# Reshaping a minibinder for a penicillin-binding C-terminal domain

The binder covers a surface of β-strands where exposed aromatic and aliphatic side chains lie among charged ones. This surface belongs to the penicillin-binding C-terminal domain-containing protein of Candidatus Rokubacteria bacterium.

Target sequence: MGTVSPLDRDRARARLAPERQPRPSRLTVTIEQAETLIRLRVNGARTPTRLYLYVDGDLADMWVDVEASYDASNGRLAPGRHAVTARAVDALGRWAGASTIVER

Starting binder, 73 residues: MAAAAAAPSSRREQYLIRLEMVRAVRRKLREARRGGSGTGPMSPEKIRRWERASAEELREVRKRLRIIEREER

The predicted pose of the binder on its target:
Amino acid sequence: MGTVSPLDRDRARARLAPERQPRPSRLTVTIEQAETLIRLRVNGARTPTRLYLYVDGDLADMWVDVEASYDASNGRLAPGRHAVTARAVDALGRWAGASTIVER
Amino acid sequence: MAAAAAAPSSRREQYLIRLEMVRAVRRKLREARRGGSGTGPMSPEKIRRWERASAEELREVRKRLRIIEREER
């Protein structure tokens, strides 16, 4: 008999039709450093948005928000250069990222 | 010579990256439970929020990967 439920198809199709949504949105991620604070911001996102921070390839933190701060002080980061990557995924399944070098 | 951003080139690759991201979140949750059960670096409210968010992401990513796999047959 049939192997695929019509209901499952409808759910998948509804999620795969983002071009019927507002199309001019741009998703961007910015990383700013102020001394020991690493500040993240996601622009153009539909909430809820997942925002991830990686330091030297390892997950350092995650938020469900479009803004976040990470305090790299107090032994969280060794002195020196660190690769910092931020990635975001919004409610529409769009993602964006940014990378930079942070000096502690 | 700045490295070009290594954006994923296909929809499958995007979801595989998201799967890896959610796995990292779950690993951090296990470490928080193992290392502290008390006053670790994560508050109980953040732990709960991360558990919910990562479960939803995992469900979505698995669903999308199954759809992609079926379409490629």
């Amino acid at each position: 008999m049939g192997t695929v439920s019509p209901l499952d198809r409808d759910r998948a199709r509804a999620r795969l039709a983002p071009e019927r949504q507002p199309r001019p949105s741009r998703l961007t991620v910015t990383i700013e450093q102020a001394e020991t604070l690493i500040r993240l911001r996601v622009n153009g996102a539909r909430t809820p948005t997942r925002l991830y921070l990686y330091v030297d390839g390892d997950l350092a933190d995650m938020w469900v928000d479009v803004e976040a701060s990470y305090d790299a002080s107090n032994g969280r980061l060794a002195p020196g250069r660190h690769a910092v990557t931020a990635r975001a995924v919004d409610a529409l399944g769009r993602w964006a990222g940014a990378s930079t070098i942070v000096e502690r | 010579m700045a490295a070009a951003a290594a954006a994923p080139s296909s929809r499958r690759e995007q979801y595989l990256i998201r799967l890896e991201m959610v796995r990292a979140v779950r690993r951090k949750l296990r470490e928080a439970r193992r290392g502290g059960s008390g006053t670790g670096p994560m508050s109980p409210e953040k732990i709960r929020r991360w558990e919910r968010a990562s479960a939803e992401e995992l469900r979505e990513v698995r669903k999308r990967l199954r759809i992609i796999e079926r379409e490629e047959r």

The binder's first helix lies across target Tyr52, Leu59, Met62, Arg87, Val89 and Trp95, while its second meets target Arg50, Asp61 and Met62. Every structure here is computed, and every binding outcome is inferred from those structures rather than measured.

Each mutant is made from the best design so far, called the template, and compared with it. Substitutions are always in the binder.

## Serine in place of Arg18

Would the serine mutant be predicted to bind less well than the template?

Yes, less well. Arg18, in the first helix, rests against target Val89. Serine is probably too short to do the same, but the mutant has no reliable modelled placement, so its contacts are unknown.

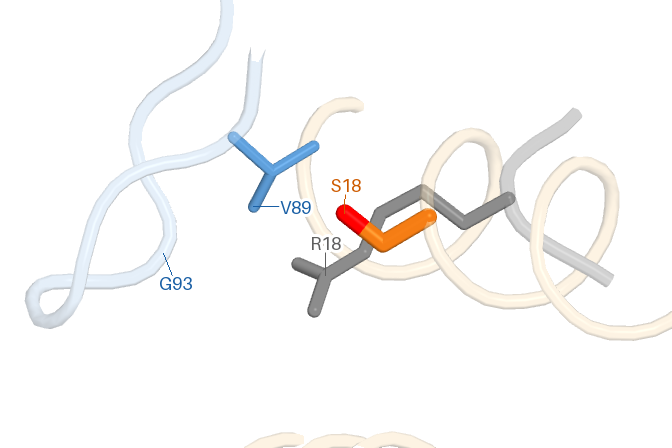
Serine (orange) in place of Arg18 (gray), with target Val89 and Gly93 (blue). Each close-up shows one of several predicted models, with close polar atoms joined by dashes; the text counts only contacts that most of the models share.

## Serine in place of Pro8

Does serine at this position enhance predicted affinity?

No, it is comparable, and the template stays. Neither residue makes a steady target contact from this part of the N-terminal loop. Binder Trp50 gains contact with target Leu59, without evident benefit.

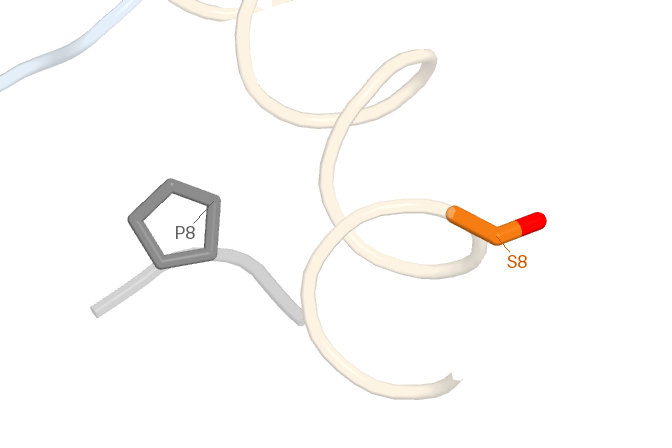
Serine in place of Pro8, with the old binder overlaid on the new pose and no target residue near enough to draw.

## Arginine in place of Glu57

Is this charge reversal bad news for binding?

Yes, predicted binding suffers greatly. Glu57, in the second helix, lies against target Arg50. Arginine would put like charges together, so repulsion is a plausible cause, although the mutant cannot be placed with confidence.

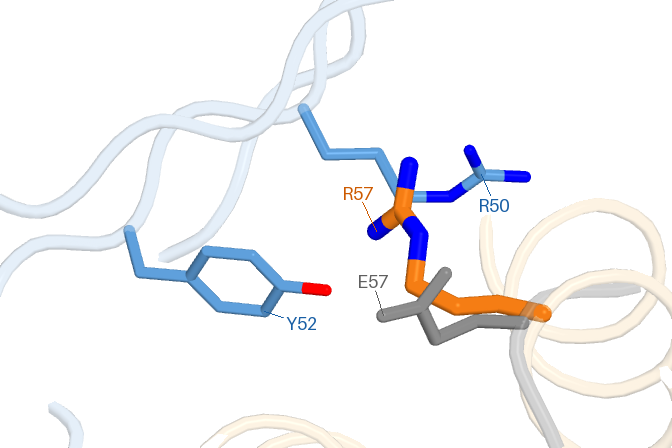
Arginine in place of Glu57, overlaid on the earlier pose beside target Arg50 and Tyr52.

## Threonine in place of Ala5, tyrosine in place of Met42, methionine in place of Arg64

Do these substitutions make a weaker binder?

No, a stronger one is predicted, and it becomes the template. Where Ala5 has no steady contact, binder Thr5 hydrogen-bonds to the backbone of target Gly97 and packs against Gly97 and Ala98. The pose shifts, and the binder's first three residues form backbone hydrogen bonds with target Ser99 or Thr100.

Binder Tyr42, in the loop between the helices, grazes target Ala60, while position 64 remains without a steady partner. Anchoring the N-terminal loop may explain the gain, but no substitution is tested alone.

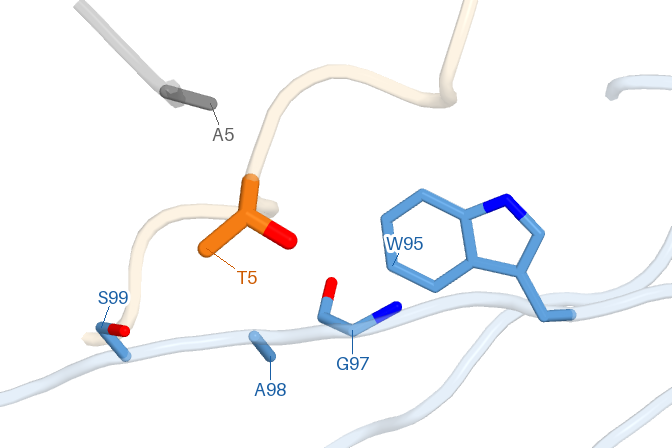
Threonine in place of Ala5, with target Trp95, Gly97, Ala98 and Ser99.

## Leucine in place of Met1, glutamate in place of Arg18

Would this pair make predicted binding worse or better?

Worse. In the template, Arg18 touches target Val89 and hydrogen-bonds to the backbone of target Gly93. In a shifted pose, glutamate instead forms a salt bridge with target Arg15 and meets target Trp95. Binder Leu1 only brushes target Gly57, and the first three residues lose their backbone bonds. Either substitution could be responsible.

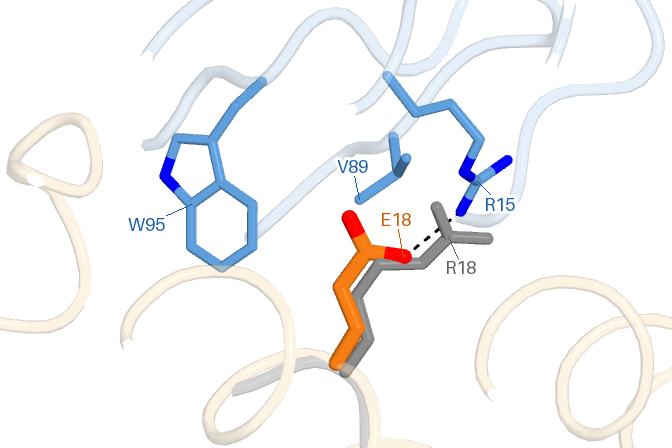
Glutamate in place of Arg18, with the old binder overlaid, near target Arg15, Val89 and Trp95.

## Aspartate in place of Ala53

Does aspartate reduce the binder's hold on the target?

Yes, the predicted hold is greatly reduced. Ala53, in the second helix, lightly touches target Arg50, Met62 and Val64. Aspartate packs against Val64 without a salt bridge, and binder Ala2, Thr5 and Arg18 lose contacts. The likely cost is an unpaired charge held against a nonpolar patch.

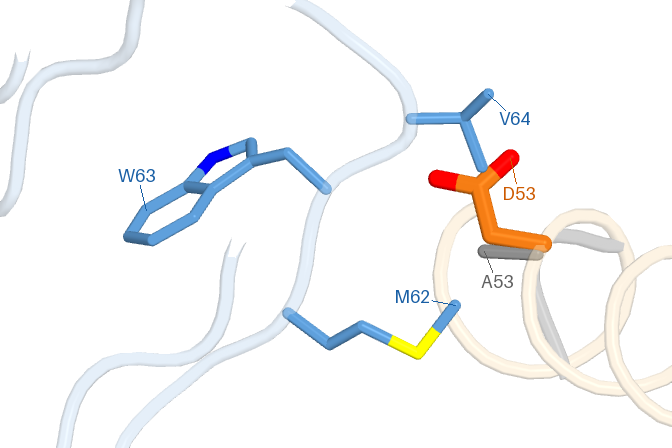
Aspartate in place of Ala53, with the old binder overlaid, near target Met62, Trp63 and Val64.

## Histidine in place of Ile17

Would the histidine mutant be expected to bind less well?

No, about as well, so the template stays. Ile17, in the first helix, packs against target Trp95, whereas histidine only skims Trp95 and target Arg87. Some contacts elsewhere change too, yet the looser packing appears tolerable.

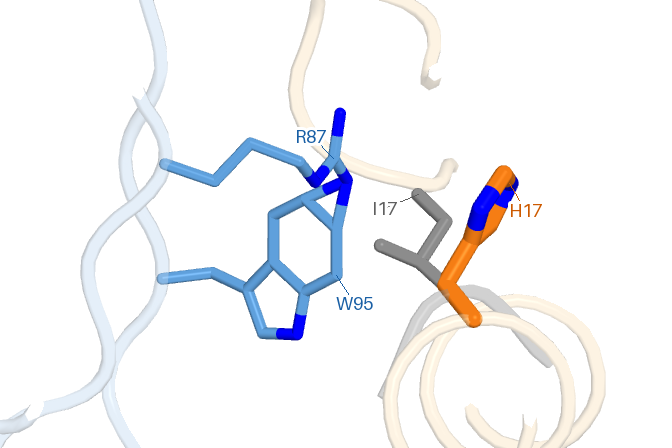
Histidine in place of Ile17, with target Arg87 and Trp95.

## Valine in place of Ala3, histidine in place of Pro41

Does this mutant show enhanced affinity?

Yes, predicted affinity is enhanced, and both loop substitutions are carried forward. Valine keeps alanine's backbone hydrogen bond with target Ser99, and neither residue at position 41 has a steady contact. Binder Gln14 takes over from Arg18 in bonding to target Gly93. These contacts do not explain the improvement.

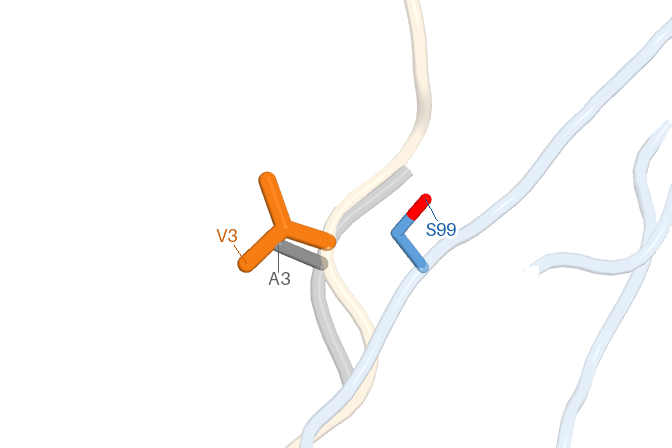
Valine in place of Ala3, with target Ser99.

## Methionine in place of Trp50

Is exchanging tryptophan for methionine bad news for binding?

No, good news: predicted binding rises, and this mutant becomes the template. Trp50, in the second helix, covers target Leu59, Asp61 and Met62 and hydrogen-bonds to the Met62 backbone. Methionine touches only Met62, but binder Lys46 now supplies that backbone bond, and binder Tyr42 bonds to target Asp61. A slimmer, flexible side chain may give these neighbours room to approach.

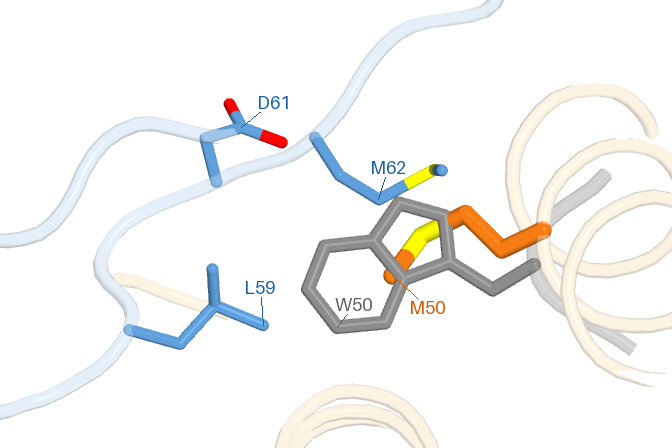
Methionine in place of Trp50, with target Leu59, Asp61 and Met62.

## Glutamate in place of Ala53

Does glutamate here make a weaker binder?

No, predicted binding is essentially unchanged, and alanine stays. Alanine rests against target Arg50; glutamate forms a salt bridge with it and packs against target Met62 and Val64, while some contacts elsewhere disappear. Its extra methylene may allow the charge pairing that aspartate misses, although the two are tested on different templates.

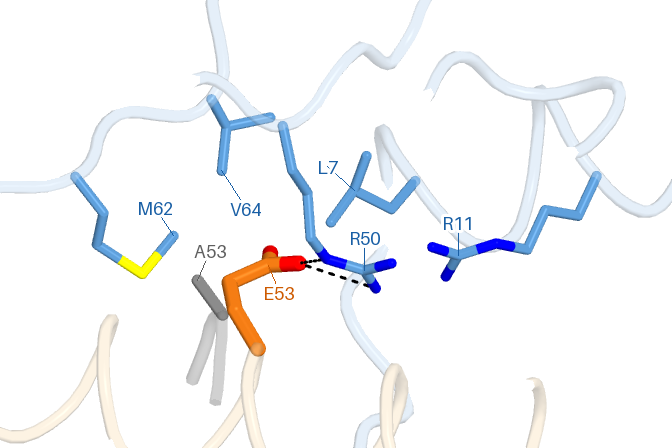
Glutamate in place of Ala53, with target residues including Arg50, Met62 and Val64.

## Proline in place of Ala4

Would proline make modelled binding worse or better?

Better, and it joins the template. Ala4 grazes target Gly97 and Ala98, whereas the proline backbone hydrogen-bonds to target Arg87. The N-terminal loop gives up backbone bonds to target Gly97, Ser99 and Thr100, and binder Val3 settles against target Tyr54, Gly57 and Thr85. Proline restricts backbone rotation, which may favor this new arrangement.

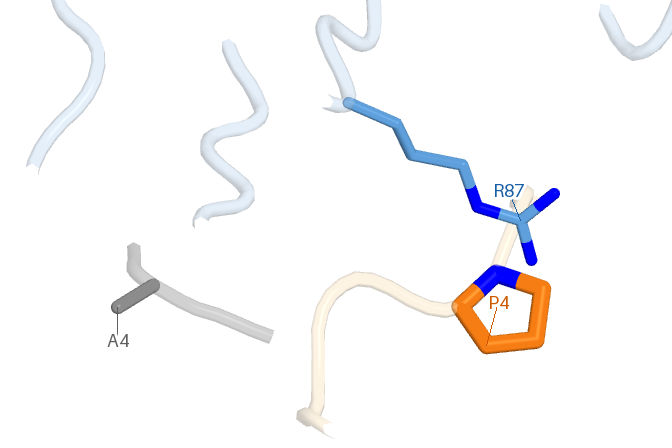
Proline in place of Ala4, with the old binder overlaid, near target Arg87.

## Glutamate in place of Ala24, leucine in place of Lys46, phenylalanine in place of Glu57

Do these substitutions loosen the binder's hold?

Yes, the predicted hold is far weaker. In the template, Ala24 touches target Leu59, Lys46 forms a salt bridge with target Asp61, and Glu57 forms one with target Arg50. The mutant has no trustworthy pose. Removing both charge pairs and adding a charge beside leucine could each hurt, but their effects cannot be separated.

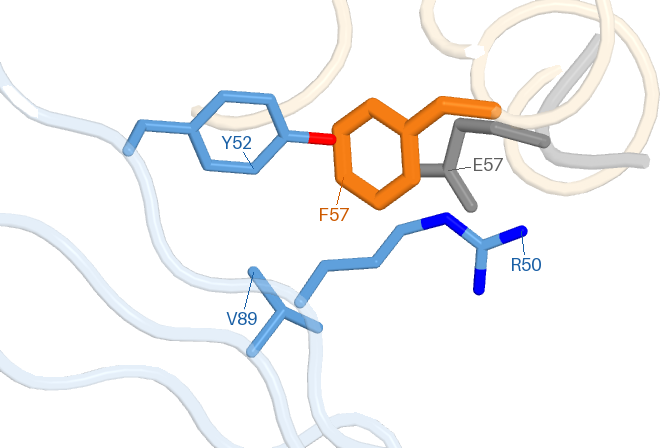
Phenylalanine in place of Glu57, with target Arg50, Tyr52 and Val89.

## Tryptophan in place of Tyr15, histidine in place of Ile17

Would this first-helix mutant be predicted to bind less well?

Yes, less well. Position 15 has no steady contact before or after. Histidine preserves packing against target Trp95 and adds a hydrogen bond to target Arg87, which loses contact with binder Val3. Histidine alone is neutral on an earlier template, so the cause could be tryptophan, the combination or the changed surroundings.

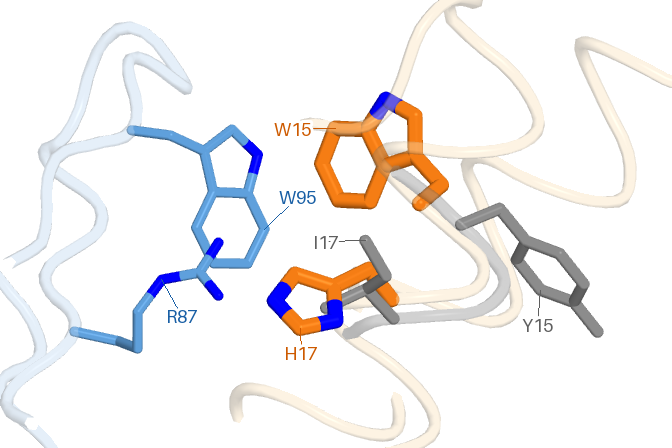
Histidine in place of Ile17 and tryptophan in place of Tyr15, with target Arg87 and Trp95.

## Serine in place of Gln14, histidine in place of Ile17, aspartate in place of Met21

Do these first-helix substitutions enhance computed affinity?

No, it is comparable, and none is kept. Met21 lies against target Tyr52, Arg87 and Trp95. Aspartate retains Tyr52, hydrogen-bonds to target Tyr54 and forms a salt bridge with Arg87. Binder His17 bonds to Arg87 through its backbone, and binder Ser14 just reaches target Gly93. All three positions leave Trp95, so polar gains may offset lost packing.

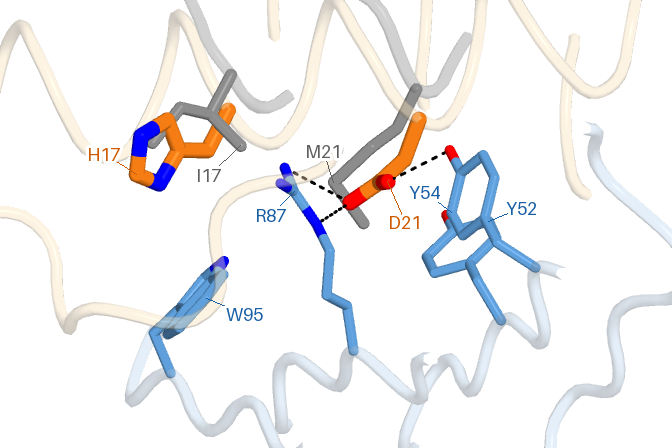
Aspartate in place of Met21 and histidine in place of Ile17, with the old binder overlaid, near target Tyr52, Tyr54, Arg87 and Trp95.

## Isoleucine in place of Val3, serine in place of Ala24, lysine in place of Tyr42

Is this combination bad news for binding?

No, the prediction is neutral, and the template stays. Isoleucine covers the same patch as valine, and serine, like alanine, touches target Leu59. Lysine preserves tyrosine's hydrogen bond to the backbone of target Ala60 and adds a salt bridge with target Asp61. Such largely conserved contacts fit the unchanged outcome.

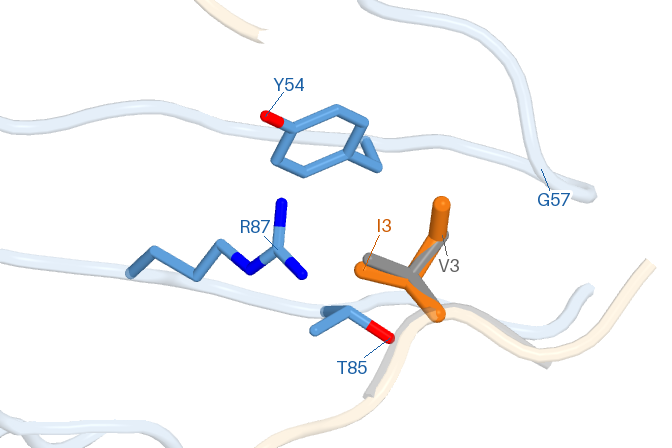
Isoleucine in place of Val3, with target Tyr54, Gly57, Thr85 and Arg87.

## Aspartate in place of Met21, leucine in place of Ile67

Does this pair make a weaker binder?

Yes, it is predicted to be weaker. Aspartate again bonds to target Tyr54 and Arg87, while binder positions 18 and 21 lose target Trp95. Position 67, in the second helix, has no steady contact either way. Lost packing may contribute, but it also occurs in the neutral Asp21 mutant, so the accompanying substitutions probably matter.

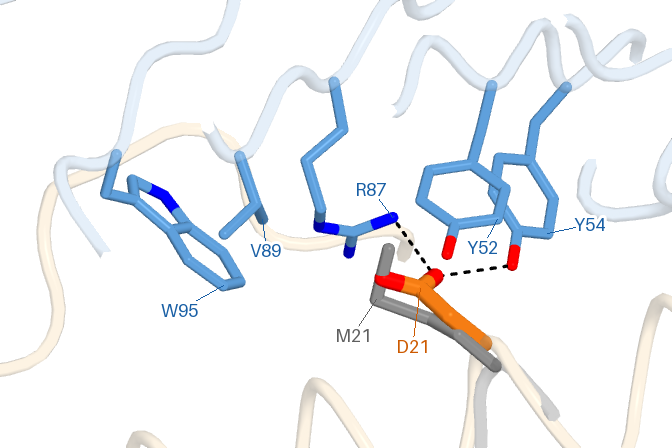
Aspartate in place of Met21, with target Tyr52, Tyr54, Arg87, Val89 and Trp95.

## Glutamate in place of Arg70

Would this charge reversal make predicted binding worse or better?

Neither, so arginine stays. Near the end of the second helix, neither side chain makes steady target contact, which probably explains why charge matters so little here.

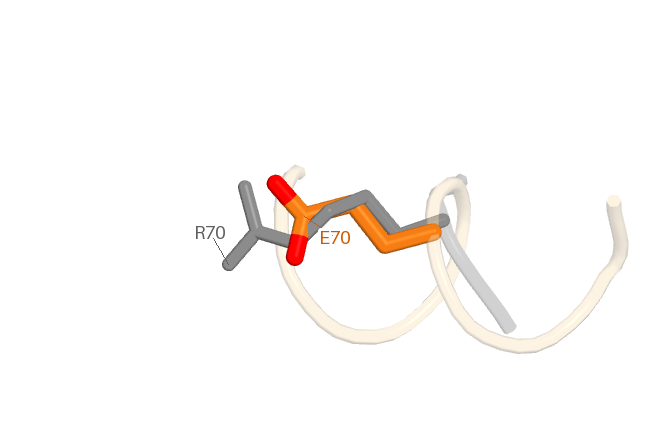
Glutamate in place of Arg70, with no target residue near enough to draw.

## The resulting design

The best design overall: MAVPTAAPSSRREQYLIRLEMVRAVRRKLREARRGGSGTGHYSPEKIRRMERASAEELREVRKMLRIIEREER

It carries Val3, Pro4, Thr5, His41, Tyr42, Met50 and Met64. It is predicted to bind far better than the starting binder, and its interface is modelled with confidence.

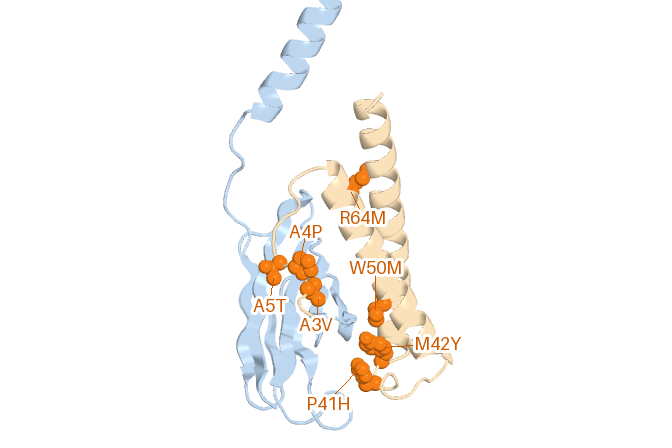
The whole final complex, with the target pale blue, the binder pale orange and side chains that differ from the start as orange spheres.

## What this target wants from a binder

The predictions favor a largely nonpolar first-helix face, with binder Ile17, Met21, Ala24 and Val25 covering target Trp95, Tyr52, Leu59 and Met62. They also favor arginine at binder position 18, against target Val89 and Trp95; mutants with serine or glutamate there fare worse. Aspartate at position 21 brings no gain in either combination, despite its new polar bonds.

On the second helix, the favored design matches charges: binder Glu56 and Glu57 pair with target Arg50, and binder Lys46 with target Asp61. Methionine is preferred to tryptophan at binder position 50, and position 53 accepts alanine or glutamate. The clearest things to avoid are aspartate at 53 and arginine at 57.

In the loops, the models favor proline at binder position 4, with valine or isoleucine at 3 packed against target Tyr54 and Thr85, and Thr5 against target Gly97 and Ala98. Binder position 42 accepts tyrosine or lysine, each donating a hydrogen bond to the backbone of target Ala60. Across the interface, an added salt bridge is no guarantee of better predicted binding, and must be weighed against the contacts lost around it.